The target is a STAS/SEC14 domain-containing protein from Adhaeribacter rhizoryzae, possibly represented here by a single domain. The site lies toward its N-terminus and consists mainly of strands and their connecting loops. The binder is a nanobody of 122 residues, numbered sequentially along the chain rather than by an antibody scheme. All structures and binding outcomes described here are computed, and none has been checked by experiment.

Target sequence: MPLKIWKEEGRYLLMINTASIKLIFADEVLQISIDSTKSLLRLTWQQHPNSTDYRRGYQQAIQVALDTNTKYWLTDARQVLYLPFSDQHWMYAQLFPLLERGQLLKFAILMHPETFMTTDKAPLAENVAQPLSLKKPFTMDLFLDQPSALAWLLQDA

Starting binder: QVQLVESGGGLVQAGGSLRLSCAASGSLSKFVILGWYRQAPGKQRELVAVIIKGLGTAYADSVEGRSTISSDNAKNTVYLQLSSLKPEDTAVYYCNALSRFSINNPDADDYWGQGTQVTVSS

Modelled complex:
């Protein structure tokens, strides 16, 4: 289905069919969009990021998720070929506590198979950030294909 | 550093067709949004059609069903095919490319061509 253009306050926004998908940010490394009809934020890594771009991209997307009261998050990380332990630790120690301040219910990550095999999954088995677990935890899981990730994310919507 | 040059404009009778071309001086692969805009005399510039990397194509309501935007990465060229042309399609048509988009700072990293005139006679 083709996208639809709409203009608001001198800016152009995109719609797909009857759904409202807003493109928030895009460059060579990163794309962030919101589907407000599903309360879904999508972060797509368009190529393998360095650690600076990785952390900046997630921080940018978190602000979007908080501002829009996002319930469901999909990161498409199939272009991320490896994830340094320091970035994994940063995600659990710094990123996830910020997300727990919002309305998030589920966080899915689509991973490249090799990255999936080398990712430390112990924090994911607990389904919350450690040791900074807050009162409003979200659940998260890793996936190798988009249909499985979307089915899991949206089963309670 | 990337230059965009439009061509293919001209005078055409109502009901006719034109194909506009936008040749880029470098690779299109760095761009996340490619588009065509138009501006008629005394009117604000308006979006006609856009390609968004990873998401697809979109068209203004005024040209939907009568236009097709496409790109040829091997030739570094963006196309706009217009058909069933009307006098109200008369405008200068501009090619536009963005290497970055931000809803908070739109147009921050965009490239524009100089435009090509399309005139549709009744």
């Amino acid at each position: 289905m083709p996208l639809k253009i709409w203009k608001e306050e001198g800016r152009y926004l995109l719609m797909i069919n009857t759904a409202s998908i807003k493109l928030i940010f895009a460059d060579e490394v990163l794309q962030i969009s919101i589907d407000s009809t599903k309360s879904l934020l999508r972060l797509t890594w368009q190529q393998h990021p360095n650690s600076t771009d990785y952390r900046r991209g997630y921080q940018q997307a978190i602000q979007v998720a908080l501002d829009t009261n996002t319930k469901y998050w999909l990161t498409d990380a199939r272009q991320v070929l490896y994830l340094p332990f320091s970035d994994q630790h940063w995600m659990y120690a710094q990123l996830f506590p910020l997300l727990e301040r919002g309305q998030l219910l589920k966080f899915a990550i689509l991973m490249h198979p090799e990255t999936f095999m080398t990712t430390d999954k112990a924090p994911l088995a607990e389904n919350v950030a450690q040791p900074l677990s807050l009162k409003k935890p979200f659940t998260m899981d890793l996936f190798l294909d988009q249909p499985s990730a979307l089915a899991w994310l949206l089963q309670d919507a | 550093q990337v230059q965009l040059v439009e061509s293919g404009g001209g005078l055409v009778q109502a009901g006719g067709s034109l194909r506009l071309s936008c040749a880029a001086s470098g690779s299109l692969s760095k761009f996340v949004i490619l588009g065509w805009y138009r501006q008629a005399p005394g009117k604000q510039r308006e979006l006609v059609a856009v390609i968004i990397k990873g998401l697809g194509t979109a068209y203004a309501d005024s040209v939907e069903g009568r236009s097709t935007i496409s790109s040829d990465n091997a030739k570094n060229t963006v196309y706009l095919q217009l058909s069933s042309l009307k006098p109200e399609d008369t405008a200068v048509y501009y090619c536009n490319a963005l290497s970055r988009f931000s809803i908070n700072n739109p147009d921050a990293d965009d490239y524009w061509g100089q435009g090509t005139q399309v005139t549709v006679s009744s």

In the starting model, the binder's CDR3 loop runs along a target strand, with F101 and I103 forming main-chain hydrogen bonds to target A26 and I24, respectively. CDR2 meets target L3, I5, L14 and Q31, CDR1 rests on target A26 and D27, and framework residue L47 covers target I5 and Y12.

In round 1, the S99V and N104E substitutions in CDR3 are predicted to be roughly neutral for binding. Valine, like serine, only grazes target A26, D27 and E28, while glutamate gives up a faint contact with target R11. Both positions seem peripheral, and the starting design is retained.

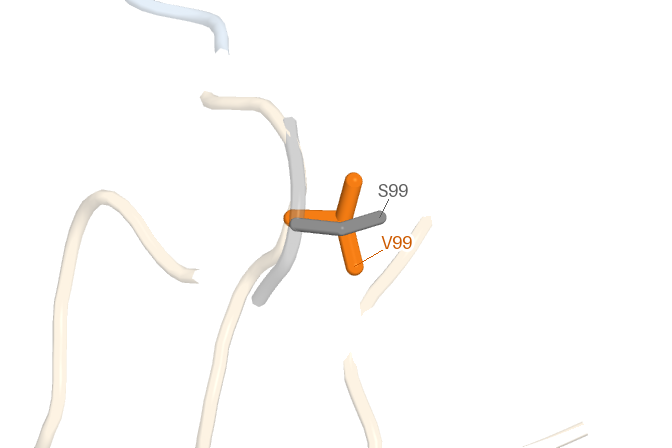
The S99V substitution, with the old side chain gray and the new one orange; target residues, blue in other close-ups, are too distant to appear. Dashes in these pictures mark polar contacts in a single prediction; a bond that most other predictions lack is treated as absent in the text.

The G54N and S102D variant of round 2 is expected to be better able to bind the target. In CDR2, asparagine supplies a hydrogen bond to target Q46 where glycine had no lasting contact. In CDR3, aspartate lies against target F25 as serine did, while binder R100 loosens from target D27. The new hydrogen bond is a plausible source of the gain, although its effect is not isolated. Both substitutions are carried forward.

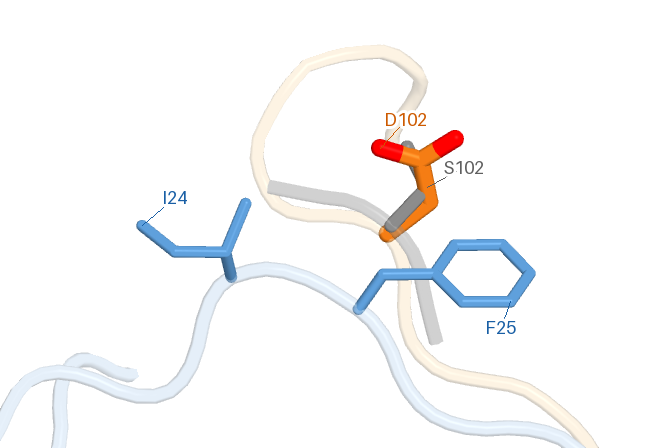
The S102D substitution beside target I24 and F25.

Round 3 introduces I33Q in CDR1 with D102Y and N105Q in CDR3, which greatly decreases predicted affinity. Beforehand, I33 skims target L23, D102 rests on target F25, and N105 has no regular partner. The variant cannot be placed reliably on the target, so its contacts offer no explanation, and it is dropped.

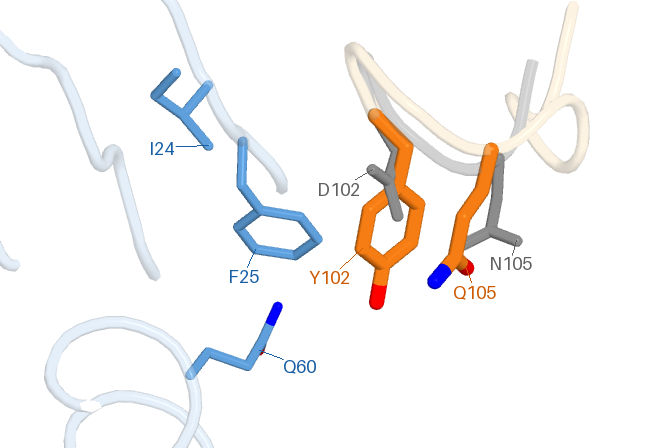
D102Y and N105Q with target I24, F25 and Q60.

The CDR3 combination of R100W, F101E and I103Q in round 4 is predicted to be a severe setback and is discarded. R100 is marginal at this stage, but F101 sits against target Y12, L23 and I24, and I103 against target K22 and I24. No dependable complex emerges afterward, perhaps because polar replacements suit this largely hydrophobic surface poorly.

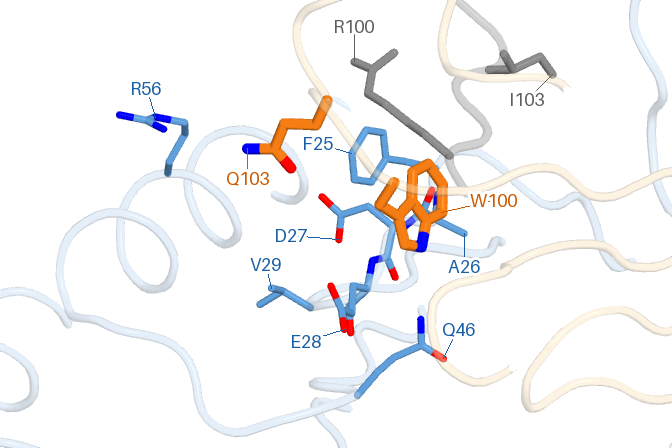
R100W and I103Q overlaid on the earlier pose, near target F25, A26, D27 and E28.

Swapping in I52D and A58L in CDR2 and N104I in CDR3 makes round 5 a weaker binder in the model. Position 52 trades nonpolar contact with target L14 for a hydrogen bond to target Q31, position 58 stays on target L3, and position 104 remains unengaged. The binder shifts, and target Q31 bonds to binder N54 in place of K53. The added polar contacts apparently do not repay the lost packing, and the variant is set aside.

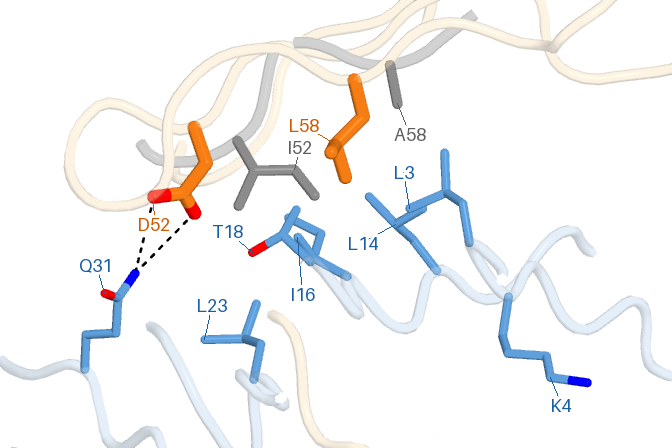
A58L and I52D among target L3, L14, L23 and Q31.

With K30R and V32P in CDR1, round 6 is predicted to engage the target better than the best design so far. Arginine settles against target E28, an acidic residue that lysine only brushes. Proline preserves valine's contacts with target A26 and D27 and may stiffen the loop. Either could account for the gain, and both are kept.

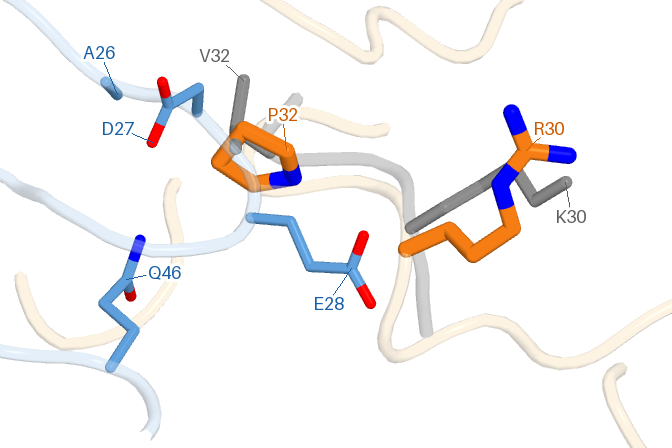
V32P and K30R beside target A26, D27, E28 and Q46.

In round 7, the CDR3 substitutions S99G, F101P and D102T are computed to hurt binding badly and are rejected. S99 is only lightly involved and D102 leans on target F25, whereas F101 both packs against the strands and bonds to the backbone of target A26. The variant has no credible bound arrangement. Proline lacks both an aromatic ring and an amide hydrogen, making it a reasonable suspect.

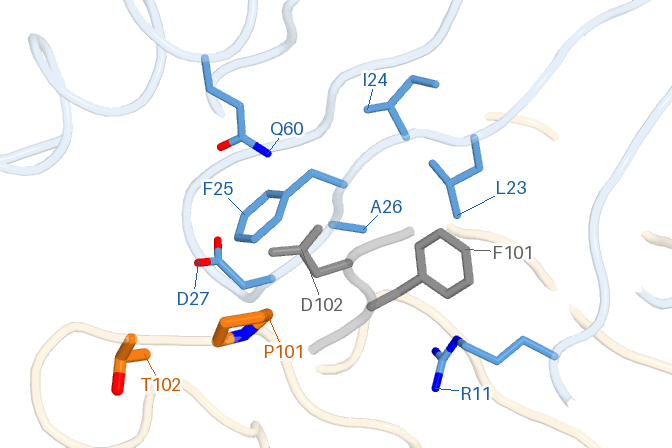
F101P and D102T overlaid on the earlier pose, near target L23, I24, F25 and A26.

The L98D and F101Y variant of round 8, again altered in CDR3, is expected to be far less able to bind. L98 has no persistent target contact, while F101 lies on target L13, L23 and I24. No trustworthy complex results, and neither substitution is kept. A charge at the loop's base might disturb its fold, or the added hydroxyl might fit poorly; this round cannot distinguish the two.

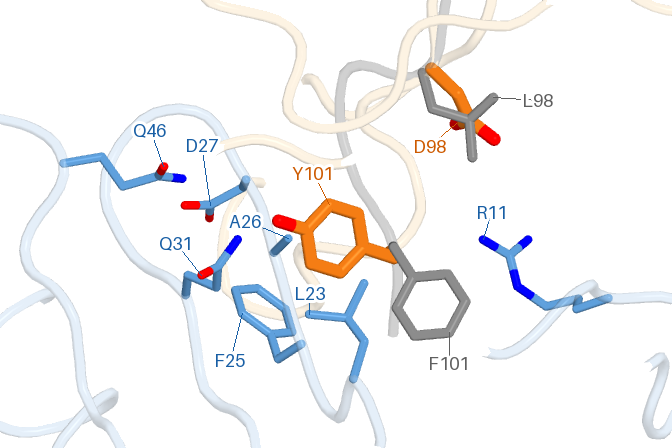
F101Y and L98D overlaid on the earlier pose, near target R11, L23, F25 and A26.

Introducing N54Y and L55Y in CDR2 and P106E in CDR3 in round 9 sharply lowers modelled affinity. The original residues provide the bond to target Q46, packing across target I21, L23, Q31 and S33, and contact with target R11, respectively. The variant finds no convincing placement and is abandoned. Adjacent tyrosines may crowd CDR2, and losing proline may slacken CDR3.

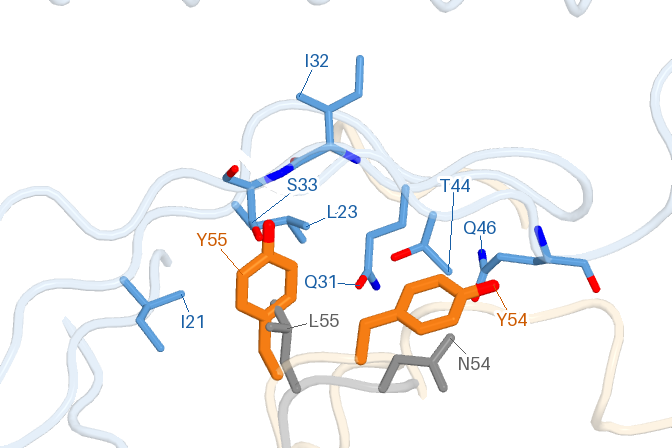
L55Y and N54Y overlaid on the earlier pose, near target I21, L23, Q31 and Q46.

Round 10 combines I33F, K53I and A108K, one in each CDR, and is predicted to be a major setback. Position 33 loses its slight touch on target L23, position 53 keeps its contacts with target Q31 and Q46, and position 108 stays free. Binder L55 also leaves target I21. These modest changes do not explain so large a decline, and the variant is dropped.

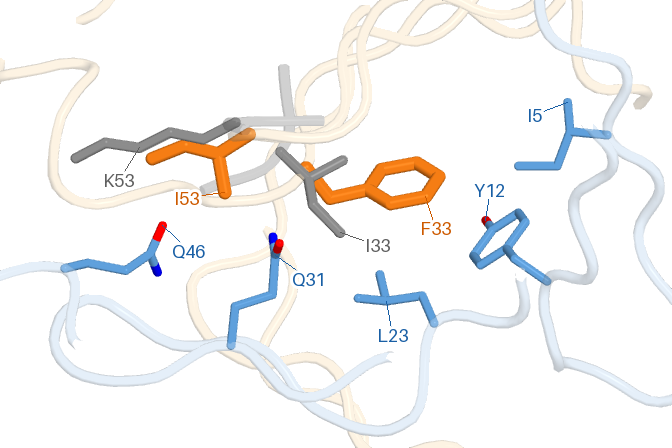
K53I and I33F with target I5, Y12, L23, Q31 and Q46.

With L55I in CDR2 and R100L in CDR3 swapped in for round 11, the binder ends up much weaker by prediction. L55 had been nestled among target I21, L23, Q31 and S33, and R100 against target F25 and D27; the new contacts cannot be assigned reliably. Altered branching at 55 or lost charge near target D27 could be responsible. The round 6 design stands.

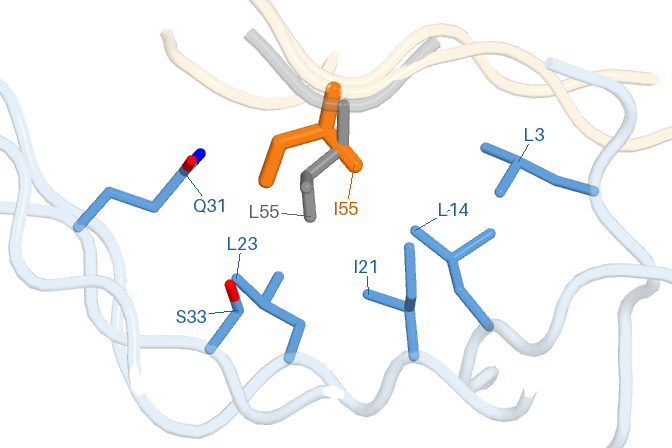
L55I overlaid on the earlier pose, near target I21, L23, Q31 and S33.

With A58G in CDR2 and S99L and F101Y in CDR3, round 12 is modelled as engaging the target better than the best design so far. Glycine eases away from target L3, and position 99 remains peripheral. Tyrosine retains the main-chain bond to target A26, packs against target L14, L23 and I24, and adds hydrogen bonds to the backbone of target Y12 and L23. Its hydroxyl plausibly satisfies polar backbone groups within an otherwise hydrophobic patch, although the credit cannot be divided. All three substitutions are carried forward. The result suggests that round 8 suffered from L98D, or that tyrosine needs these accompanying changes.

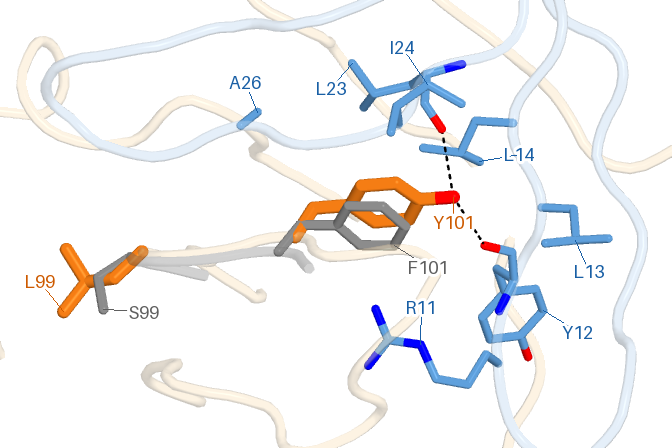
F101Y and S99L among target Y12, L14, L23, I24 and A26.

In round 13, the CDR2 substitutions I52N, K53A and Y59L are predicted to hurt binding severely and are not kept. Position 52 loses target L14 and L23, position 53 its backbone bond to target Q31, and position 59 its light contact with target L3 and I5. The binder moves, and CDR1 abandons target A26, D27 and E28 for T44, Q46 and Q79. CDR2 thus appears to help position the other parts of the interface.

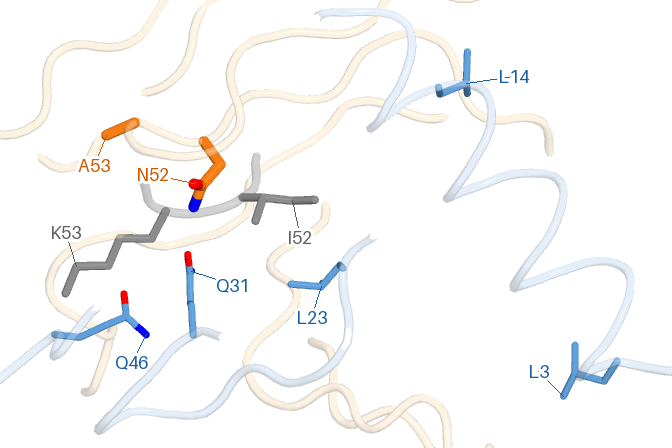
I52N and K53A with target L3, L14, L23, Q31 and Q46.

The I52F, R100L and Y101F variant of round 14 is expected to be less able to bind and is set aside. In CDR2, F52 still covers target L14 and L23, while binder V50 gains target I5 and L55 loses target I21. In CDR3, L100 keeps target F25 but not D27, and F101 forfeits tyrosine's bonds to target Y12 and L23. The loss of these polar partners may explain the decline.

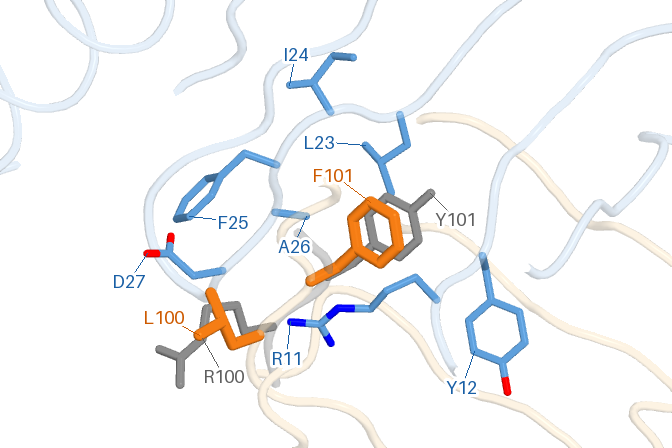
Y101F and R100L beside target Y12, L23, F25 and D27.

Introducing I52V and N54Y into CDR2 in round 15 decreases computed affinity. The shorter valine reaches target L14 but no longer L23. Tyrosine replaces the hydrogen bond to target Q46 with packing against target Q31, T44 and Q46. Binder R30 switches to a salt bridge with target E28 and V50 meets target I5, but these gains seem insufficient, and neither substitution is retained.

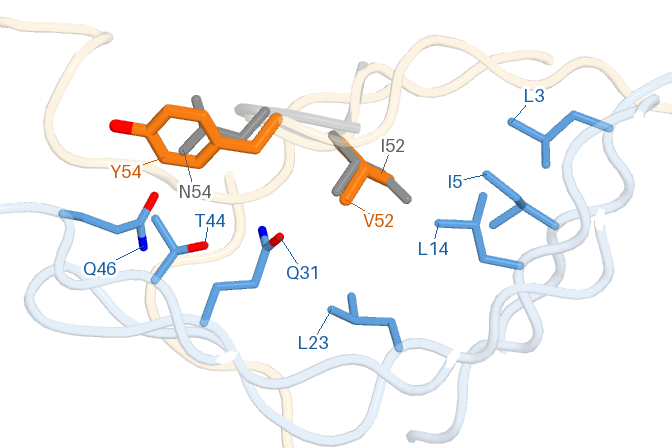
I52V and N54Y among target L14, L23, Q31, T44 and Q46.

In round 16, N54L in CDR2 with L99N in CDR3 is predicted to be a large setback and is rejected. Leucine cannot reproduce asparagine's hydrogen bond to target Q46, whereas L99 had only skirted target A26, D27 and E28. This points tentatively to position 54, but there is no reliable complex to inspect.

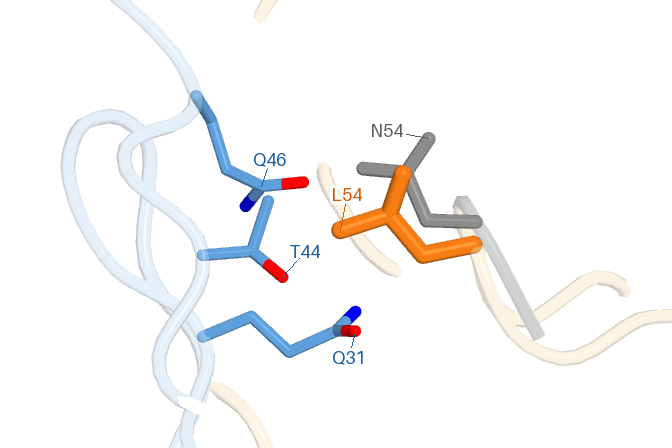
N54L overlaid on the earlier pose, near target Q31, T44 and Q46.

Swapping in P32Y, G58Y and D102Q, one in each CDR, leaves round 17 with a far weaker predicted binder, which is discarded. P32 had rested on target A26 and D27, G58 had lain near target L3 and I5, and D102 had contacted target R11 and F25. The variant has no well-defined binding mode. Each replacement is larger, so crowding is a possible cause.

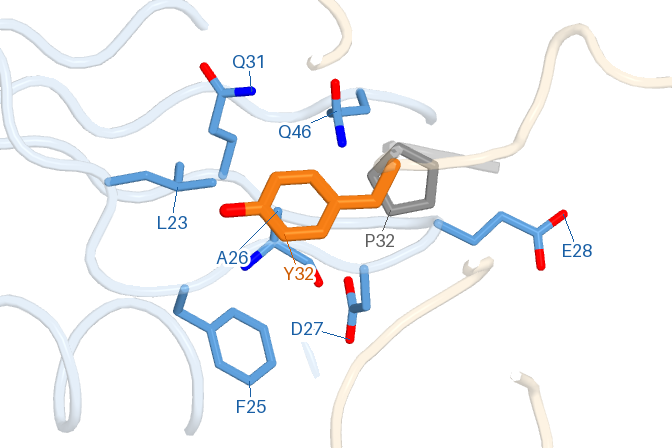
P32Y overlaid on the earlier pose, near target A26, D27 and E28.

The best design overall is that of round 12, which carries K30R, V32P, G54N, A58G, S99L, F101Y and S102D. Its interface is modelled with confidence, and it is predicted to bind far better than the starting design.

Final binder: QVQLVESGGGLVQAGGSLRLSCAASGSLSRFPILGWYRQAPGKQRELVAVIIKNLGTGYADSVEGRSTISSDNAKNTVYLQLSSLKPEDTAVYYCNALLRYDINNPDADDYWGQGTQVTVSS

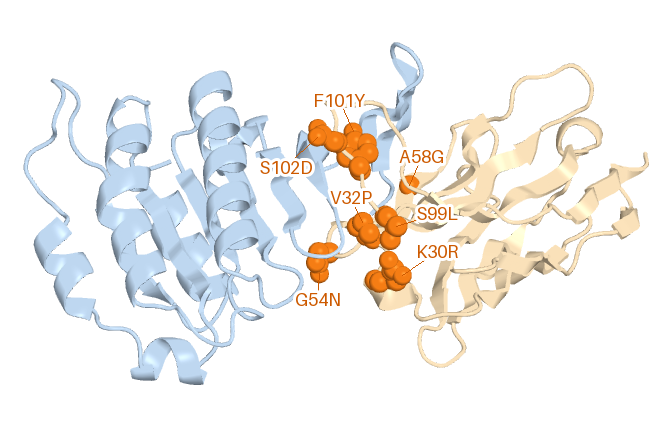
The final complex, with the target pale blue, the binder pale orange and side chains that differ from the start as orange spheres.

Taken together, the predictions favor a binder whose CDR3 pairs with the backbone of target I24 and A26. Within that loop they favor tyrosine at 101, combining aromatic packing with hydrogen bonding, a hydrophobic residue at 103, and arginine at 100 and a compact aspartate at 102 around target F25. In CDR2 they favor isoleucine at 52 and leucine at 55 over the aliphatic patch around target L14, I21 and L23, with asparagine at 54 bonding to target Q46 and the backbone bond between K53 and target Q31 intact. Binder R30 and P32 suit the target's acidic loop at D27 and E28, while P106 meets target R11 and framework Y37 and L47 cover target Y12.

The predictions disfavor variants with polar or differently sized residues at binder position 52, hydrophobic or aromatic residues at 54, glutamate or proline at 101, a charge at 98, or added bulk at 32, 58 and 102. Because every round changes several residues together, these preferences remain inferences from combinations of substitutions.